The target was an SRPBCC family protein from Nitrososphaera sp., or possibly one domain of it. Its site was largely helical, with methionines and aromatic side chains bordered by charged residues.

Target sequence: MAREKYEVVILAPAEKVFAHMDDINNVGWHMSAESSMPMMGSRLELEVIDDRKGIGAAYRWKGSVMGMVIDIQETVTKWIENKEKTWQTIGKPKMIVMSDYIMHLLLTPTERGTRVLFEIDYSLPKTPWGWIIGTLLARRYARWCIQRACEDTKSVLESHHL

Starting 84-residue minibinder: QHHRRDDDEDERLRRRRRRRAEAVLRILAAILRAVLRIFEALQRRAKGKLARLVKPIQVIVFVDLYMFYDTVKRRLRRRLRRAQ

Co-folded model of the target and the binder:
């Protein structure tokens, strides 16, 4: 697996940072643009398979992008409230840019806020065309995903800090 | 009167910023739609091995453009949020 990481300091308590990033609607929606590209034919729906808090929580993203099937199931495998979360794909995910991933979230309190380390481990798609797409795009896509989640969280929480 | 005048000016400024941001996003969305139409036309005209090459190229180009669009959209939303 390849790995990308991103680190940011958010001027908010670890409890608020974790609650925001643990919410599937805040972190897991990067594939479903709310209204951005109707003509892309993209439609991703979230199915909550297991709504428990922590380890064993499970979600499914299903739909299509550019006429290609998307079907991703995720489950939480490590969860330490306000400190750490690991979640990963299960089964045979259907994605375009990568095949499998493991997300790692680690929070460390600082004097003025919380240090967020967000990492993704990912594999390239196994089909010939998927492998070409992944070789050219997966690193940029992975980096965009983790940066977007961190920076959006920072913007939201530091705005509401007022 | 002065209070109402200040409120009216603030509201006009917020509307102008929002309209500008919306215009930028409309232009970017129109570019993305045009790119998609071009690739769809190429897909229909391409045969055999060429048709197999068009789809991967379309995916790479479109995903990169979408990531750019999303980044601009989020940056504009952050700026509008801070201006309040």
């Amino acid at each position: 697996m390849a790995r990308e990481k991103y680190e940011v300091v958010i001027l908010a308590p670890a409890e608020k940072v974790f609650a925001h990033m643990d919410d599937i609607n805040n972190v897991g929606w990067h594939m479903s643009a709310e209204s951005s590209m109707p003509m892309m034919g993209s439609r991703l729906e979230l199915e909550v398979i297991d709504d428990r808090k922590g380890i064993g929580a499970a979600y499914r993203w299903k739909g299509s992008v550019m006429g290609m099937v998307i079907d991703i199931q995720e489950t939480v495998t490590k969860w330490i409230e306000n400190k750490e979360k690991t979640w990963q794909t299960i089964g045979k995910p259907k994605m375009i840019v990568m095949s499998d991933y493991i997300m790692h979230l680690l929070l460390t309190p600082t004097e003025r806020g919380t240090r967020v380390l967000f990492e993704i481990d990912y594999s390239l798609p196994k089909t010939p065309w998927g492998w070409i797409i992944g070789t050219l795009l997966a690193r940029r896509y992975a980096r965009w995903c983790i940066q977007r989640a961190c920076e959006d969280t920072k913007s939201v929480l530091e705005s509401h800090h007022l | 009167q002065h209070h109402r005048r200040d409120d009216d000016e603030d509201e006009r400024l917020r509307r102008r910023r929002r309209r500008r941001a919306e215009a930028v996003l409309r232009i970017l969305a129109a570019i993305l739609r045009a790119v998609l139409r071009i690739f769809e036309a190429l897909q229909r005209r391409a045969k055999g091995k060429l048709a197999r090459l068009v789809k991967p190229i379309q995916v790479i180009v479109f995903v990169d453009l979408y990531m750019f669009y999303d980044t601009v959209k989020r940056r504009l939303r952050r700026r509008l949020r801070r201006a309040q």

The binder lay against the site mainly through its second helix, and every substitution below belongs to the binder. Each variant was compared with the best design so far, called the reference. All structures and binding effects were computed, and only experiments could confirm them.

Round 1 combined I57->R, F62->M and D64->T. I57 had no steady contact, F62 lay against target M40 and M66, and D64 formed a salt bridge with target R140. The variant was predicted to bind about as strongly as the reference and was not kept. R57 made no steady contact, M62 held only M66, and T64 grazed target L137, suggesting that the salt bridge was dispensable here.

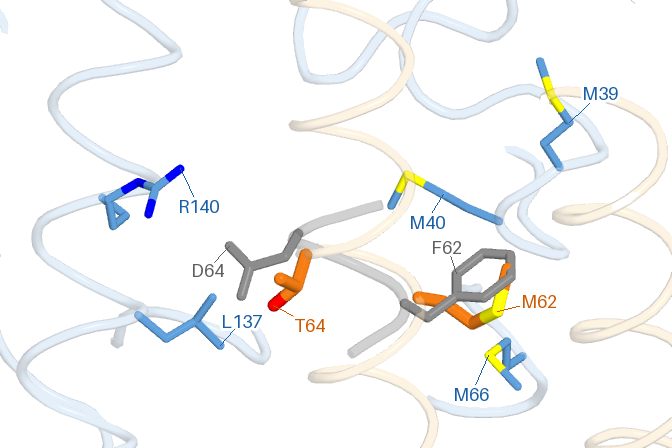
F62->M and D64->T near target M40, M66 and R140, with old side chains gray, new ones orange and target residues blue. Each close-up shows one of several predicted models, with close polar atoms joined by dashes; the description keeps to bonds found in a majority of the models.

Round 2 tested A29->L, F62->M and R74->W. A29 lacked steady contact, while R74 paired with target D152 but sat near the like charge of target R148. Carrying these substitutions, the binder formed a predicted interaction that roughly matched the reference's, so nothing changed. M62 reached both of phenylalanine's partners, and W74 hydrogen-bonded to D152. Losing a repulsion may have offset losing a salt bridge.

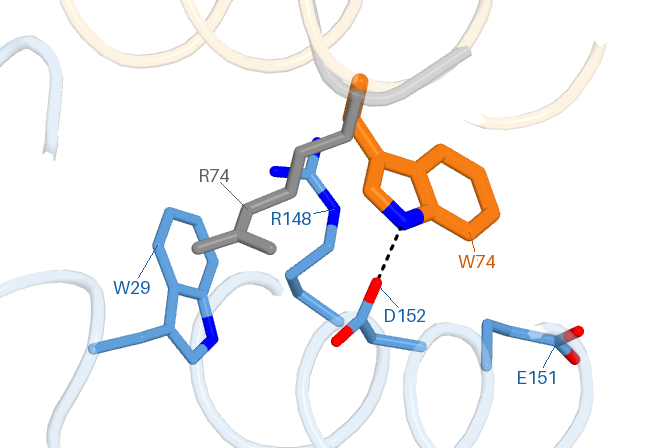
R74->W beside target R148, E151 and D152.

Round 3 introduced R52->E, P56->A and V63->W. R52 and P56 rested on target W129, and V63 on target L137 and Y141. The set was best regarded as neutral for predicted binding, and the reference stayed. E52 and A56 still met W129, while W63 also reached target M31, V65, M66, I96 and V97. There was apparently room for a large ring, but no net benefit.

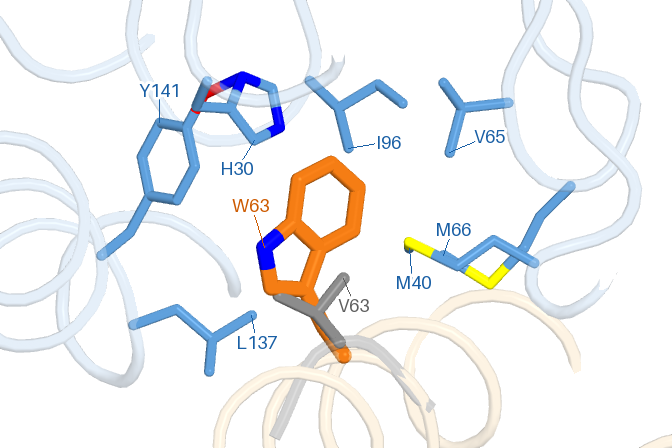
V63->W among target V65, M66, I96, L137 and Y141.

Round 4 made R33->H, V59->A and K73->R. R33 contacted target M39, V59 sat among target M66, M68 and I133, and K73 brushed target E34 and S36. Modeling suggested that the binder lost affinity, and the variant was dropped. H33 hardly reached M39, A59 retained only M68, and binder K55 lost its hydrogen bond to the target backbone. Alanine was plausibly too small for this hydrophobic patch.

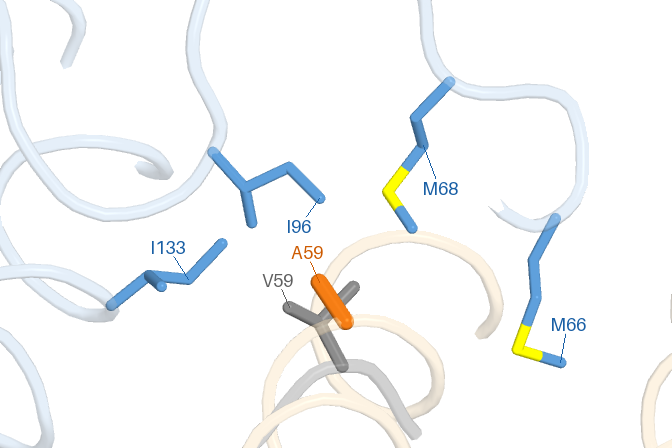
V59->A near target M66, M68 and I133.

Round 5 brought Y66->F, K73->H and R74->K. Y66 lay against target S36, M37, M40 and W144, with K73 near E34 and R74 between R148 and D152 of the target. This binder was a weaker predicted hit than the reference and was set aside. F66 lost M40 and H73 had no steady partner, while K74 kept both the salt bridge and the repulsion. These modest differences identified no clear cause.

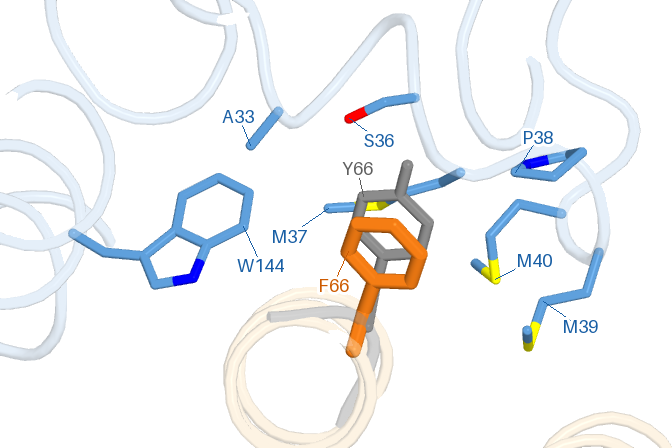
Y66->F beside target S36, M37, M40 and W144.

Round 6 tried R52->L, K55->Y and M67->D. R52 touched target W129, K55 hydrogen-bonded to the backbone of target M66, and M67 nestled against target R140, Y141 and W144. The variant was predicted to bind far less strongly and was discarded. It could not be placed reliably on the target, so its contacts were unknown. A carboxylate pressed against aromatic rings would be costly, although the other substitutions could have contributed.

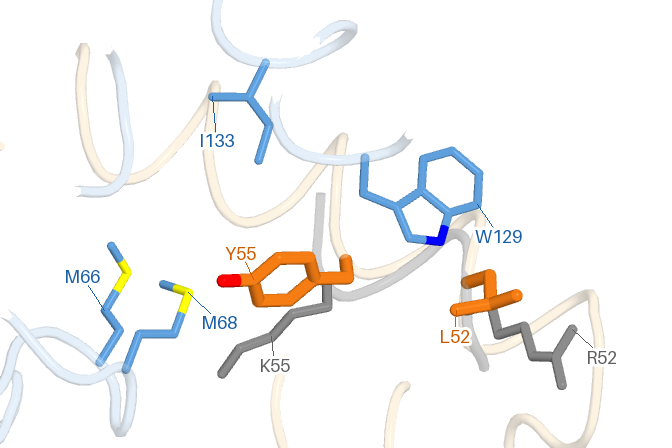
K55->Y and R52->L near target M66, M68 and W129, with the variant laid onto the earlier design's pose.

Round 7 joined A29->V, V59->T and D64->W, changing a residue without steady contact, the valine among target M66, M68 and I133, and the partner of target R140. With these, the computed interaction was weaker than that of the reference, which stood. V29 reached target M39 and W64 lay on target L137 and R140, but T59 lost M66. Threonine resembles valine in shape, yet its hydroxyl may have suited the nonpolar surroundings poorly.

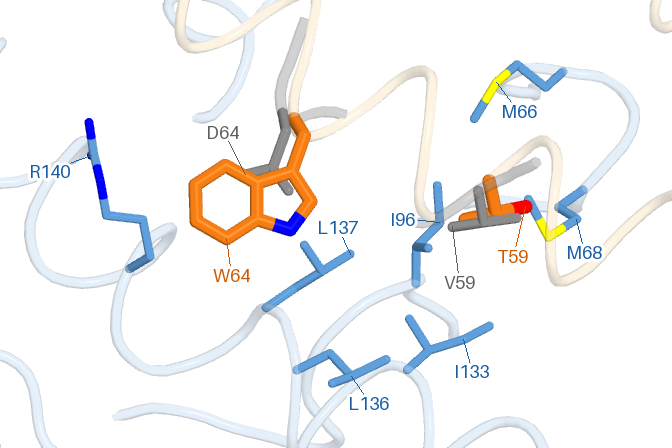
V59->T and D64->W near target M66, M68, I133 and R140.

Round 8 examined L36->Q, D64->N and R77->W. L36 skimmed target M39 and M40, D64 paired with target R140, and R77 had no steady partner. Together they counted as neutral for predicted binding and were not retained. Q36 made only glancing contacts and W77 no steady ones. N64 hydrogen-bonded to R140, so a neutral amide could apparently stand in for the acid.

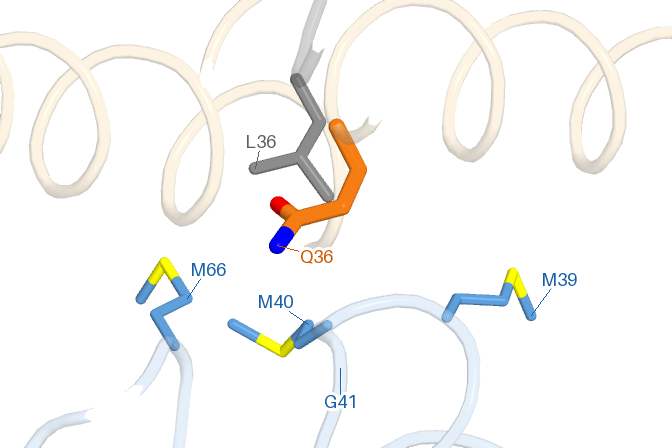
L36->Q near target M39, M40, G41 and M66.

Round 9 combined L36->V, at the fringe of target M39 and M40, with R52->Y and L53->W, where both old residues touched target W129. Modeling suggested that the binder retained its affinity, leaving the reference in place. V36 just reached M39, both new rings met W129, and W53 added target I132. This edge seemed to accept bulk without rewarding it.

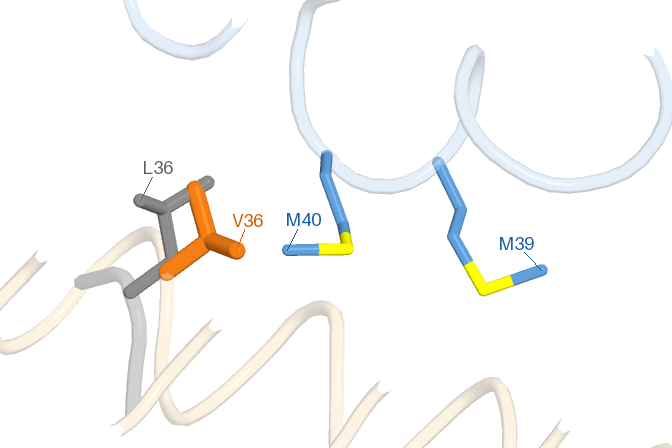
L36->V near target M39 and M40.

Round 10 tested R33->L, L36->F and V59->P. R33 and L36 faced target M39, and V59 contacted target M66, M68 and I133. The result was a far weaker predicted hit, and it was dropped. L33 grazed M39 and F36 reached M66, but P59 kept only M68, and binder K55 lost both its contacts. Proline lacks a backbone amide hydrogen and may have distorted the helix as well as thinning the packing.

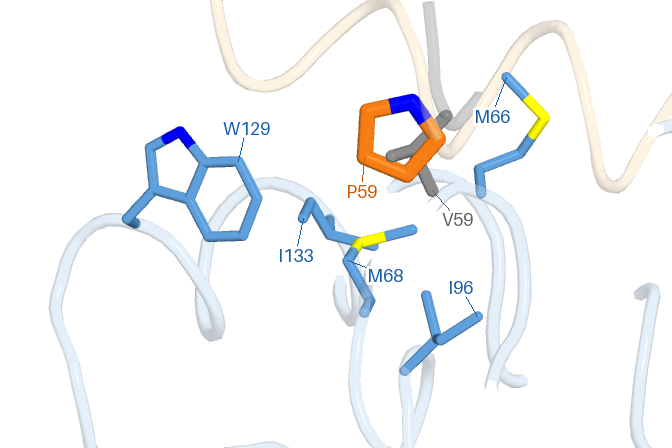
V59->P near target M66, M68 and I133.

Round 11 made R33->T, Q58->E and D70->F. R33 rested on target M39, Q58 brushed target M66, and D70 lay against target W144 while pairing with target R148. The variant was expected to bind less strongly and was not kept. T33 and E58 touched the target only lightly, and F70 retained W144 without the salt bridge. Position 70 may have needed a polar group, though the loosened contact at 33 was another candidate.

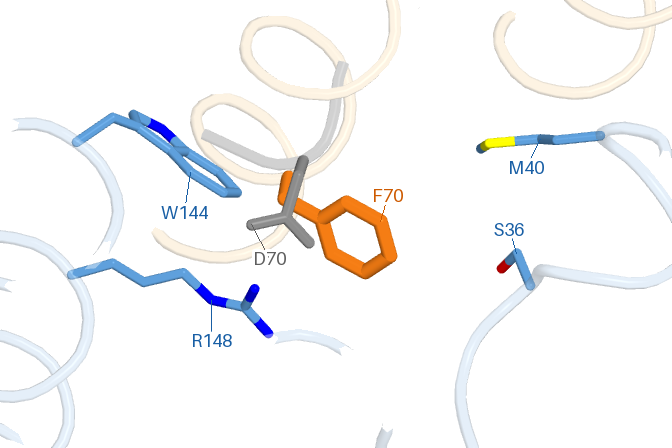
D70->F beside target W144 and R148.

Round 12 introduced R52->I, D64->V and M67->V. R52 met target W129, D64 paired with target R140, and M67 spanned target R140, Y141 and W144. Carrying these, the binder had a far weaker modeled interaction, and the reference stood. I52 still met W129, but V67 kept only W144, and the salt bridges from binder positions 64 and 70 disappeared. Since position 64 had tolerated threonine, methionine's lost reach was the likelier cause.

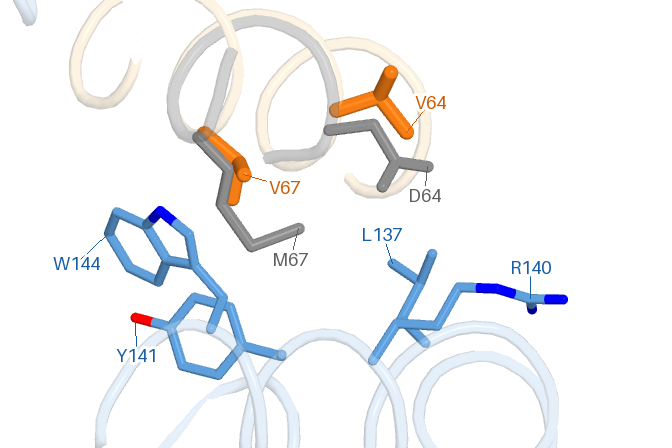
M67->V and D64->V near target R140, Y141 and W144.

Round 13 brought L36->N, F62->M and D70->N. L36 skimmed target M39 and M40, F62 contacted target M40 and M66, and D70 engaged target W144 and R148. The set amounted to a predicted upgrade to binding, and all three entered the new reference. N36 settled against M40, and M62 kept both methionine contacts. N70 gave up the salt bridge but reached target W29 and hydrogen-bonded to the backbone of target S35. Unlike a carboxylate, an amide can donate such bonds. F62->M had appeared in two neutral variants, so the asparagines seemed the likelier contributors.

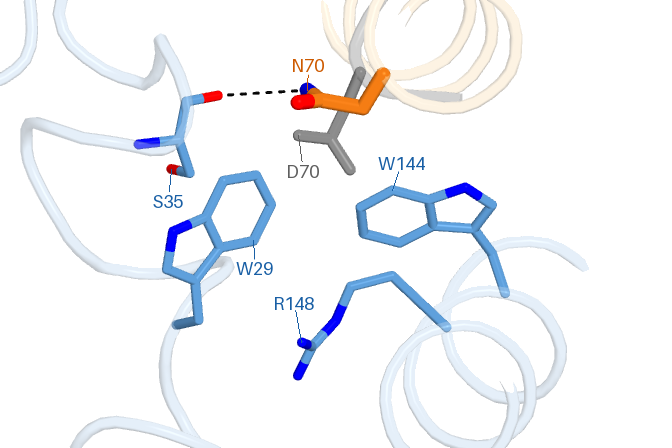
D70->N among target W29, S35, W144 and R148.

Round 14 tried L53->I, K73->R and R81->H. L53 rested on target W129, K73 brushed target E34 and S36, and R81 hydrogen-bonded to target S155. Modeling suggested little change in affinity, and the set was not carried forward. R73 hydrogen-bonded to S36 and the E34 backbone, while I53 and H81 made only faint contacts. Gains and losses may have canceled.

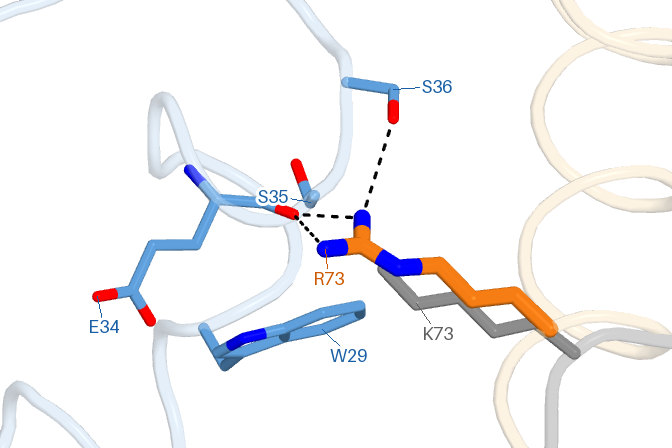
K73->R near target E34, S35 and S36.

Round 15 combined A29->G, K73->R and R74->S. In the reference these residues made only light contacts: A29 with target M39, K73 with target E34 and S36, and R74 with target R148, E151 and D152. This binder was a stronger predicted hit and became the reference. G29 and R73 remained marginal, but S74 hydrogen-bonded to D152, and binder N70 to target S36. Serine may have helped by engaging the acid without bringing positive charge near R148, although tryptophan had done likewise in a neutral variant.

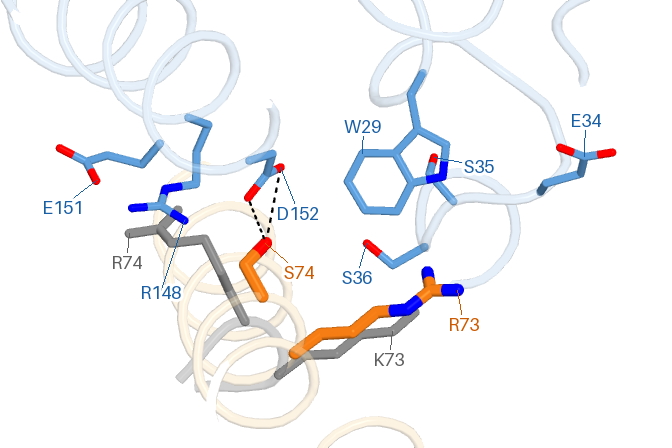
R74->S and K73->R near target E34, S35, R148 and D152.

Round 16 tested R20->L, Y66->G and R78->A. R20 had no steady contact, and R78 lay on target S155. Y66 hydrogen-bonded to the backbone of target H30 and touched target S36, M37, M40 and W144. The variant was predicted to bind more strongly, and it replaced the reference. L20 made no steady contact, and G66 and A78 hardly any. However, binder Y69 now lay on target S35, N70 bonded to the S36 backbone, and R73 formed a salt bridge with target E34. Removing the ring, which Y66->F had preserved, may have let this stretch of the target settle against the helix.

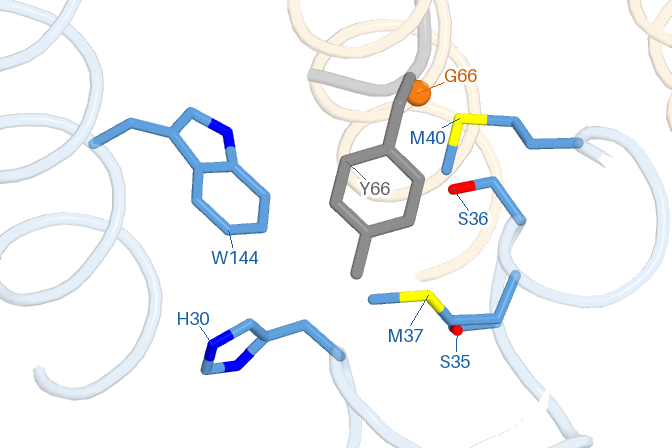
Y66->G near target H30, S36, M37, M40 and W144.

Round 17 made L32->V, M62->A and R73->Q. L32 contacted target M39, M62 lay against target M40 and M66, and R73 paired with target E34. With these substitutions, the predicted interaction was weaker than the reference's, and they were dropped. V32 and A62 kept their partners, and Q73 still bonded to the E34 backbone, but the salt bridge was gone. Both that loss and alanine's smaller surface could have mattered.

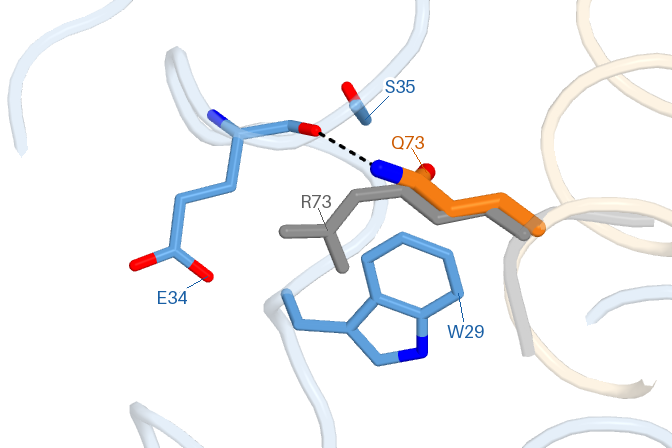
R73->Q near target W29, E34 and S35.

The best design was therefore that of round 16, predicted to bind far more strongly than the start. It carried R20->L, A29->G, L36->N, F62->M, Y66->G, D70->N, K73->R, R74->S and R78->A.

Final sequence: QHHRRDDDEDERLRRRRRRLAEAVLRILGAILRAVNRIFEALQRRAKGKLARLVKPIQVIVMVDLGMFYNTVRSRLRARLRRAQ

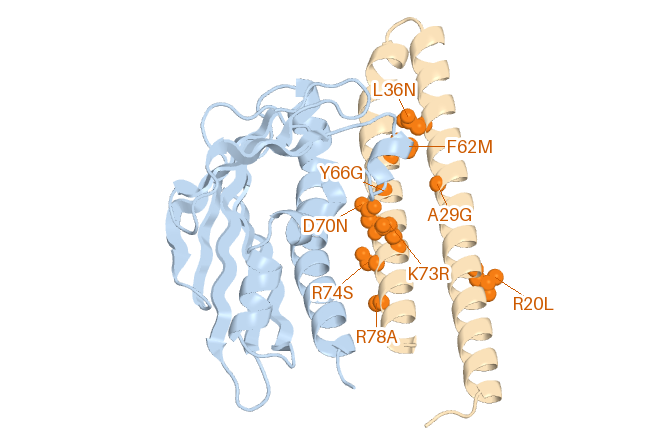
The final complex, with the target pale blue, the binder pale orange and side chains differing from the start as orange spheres.

The predictions favored a hydrophobic core on the binder's second helix, although no substitution was tested alone. V59 fitted among target M66, M68, I96 and I133, and M67 reached target Y141 and W144. Methionine or phenylalanine served at 62, and valine or tryptophan at 63. Every variant that replaced V59 or M67 fared worse, as did every one that replaced R33, which lay on target M39.

Beside that core, the predictions favored polar side chains matched to their neighbors: asparagine at 36 and 70 for the target backbone, arginine at 73 for target E34, and serine at 74 for target D152, with glycine leaving room at 66. They argued against proline or a smaller or polar residue at 59, and against a short or charged residue at 67. Extra bulk at 52, 53 or 63 brought no predicted gain.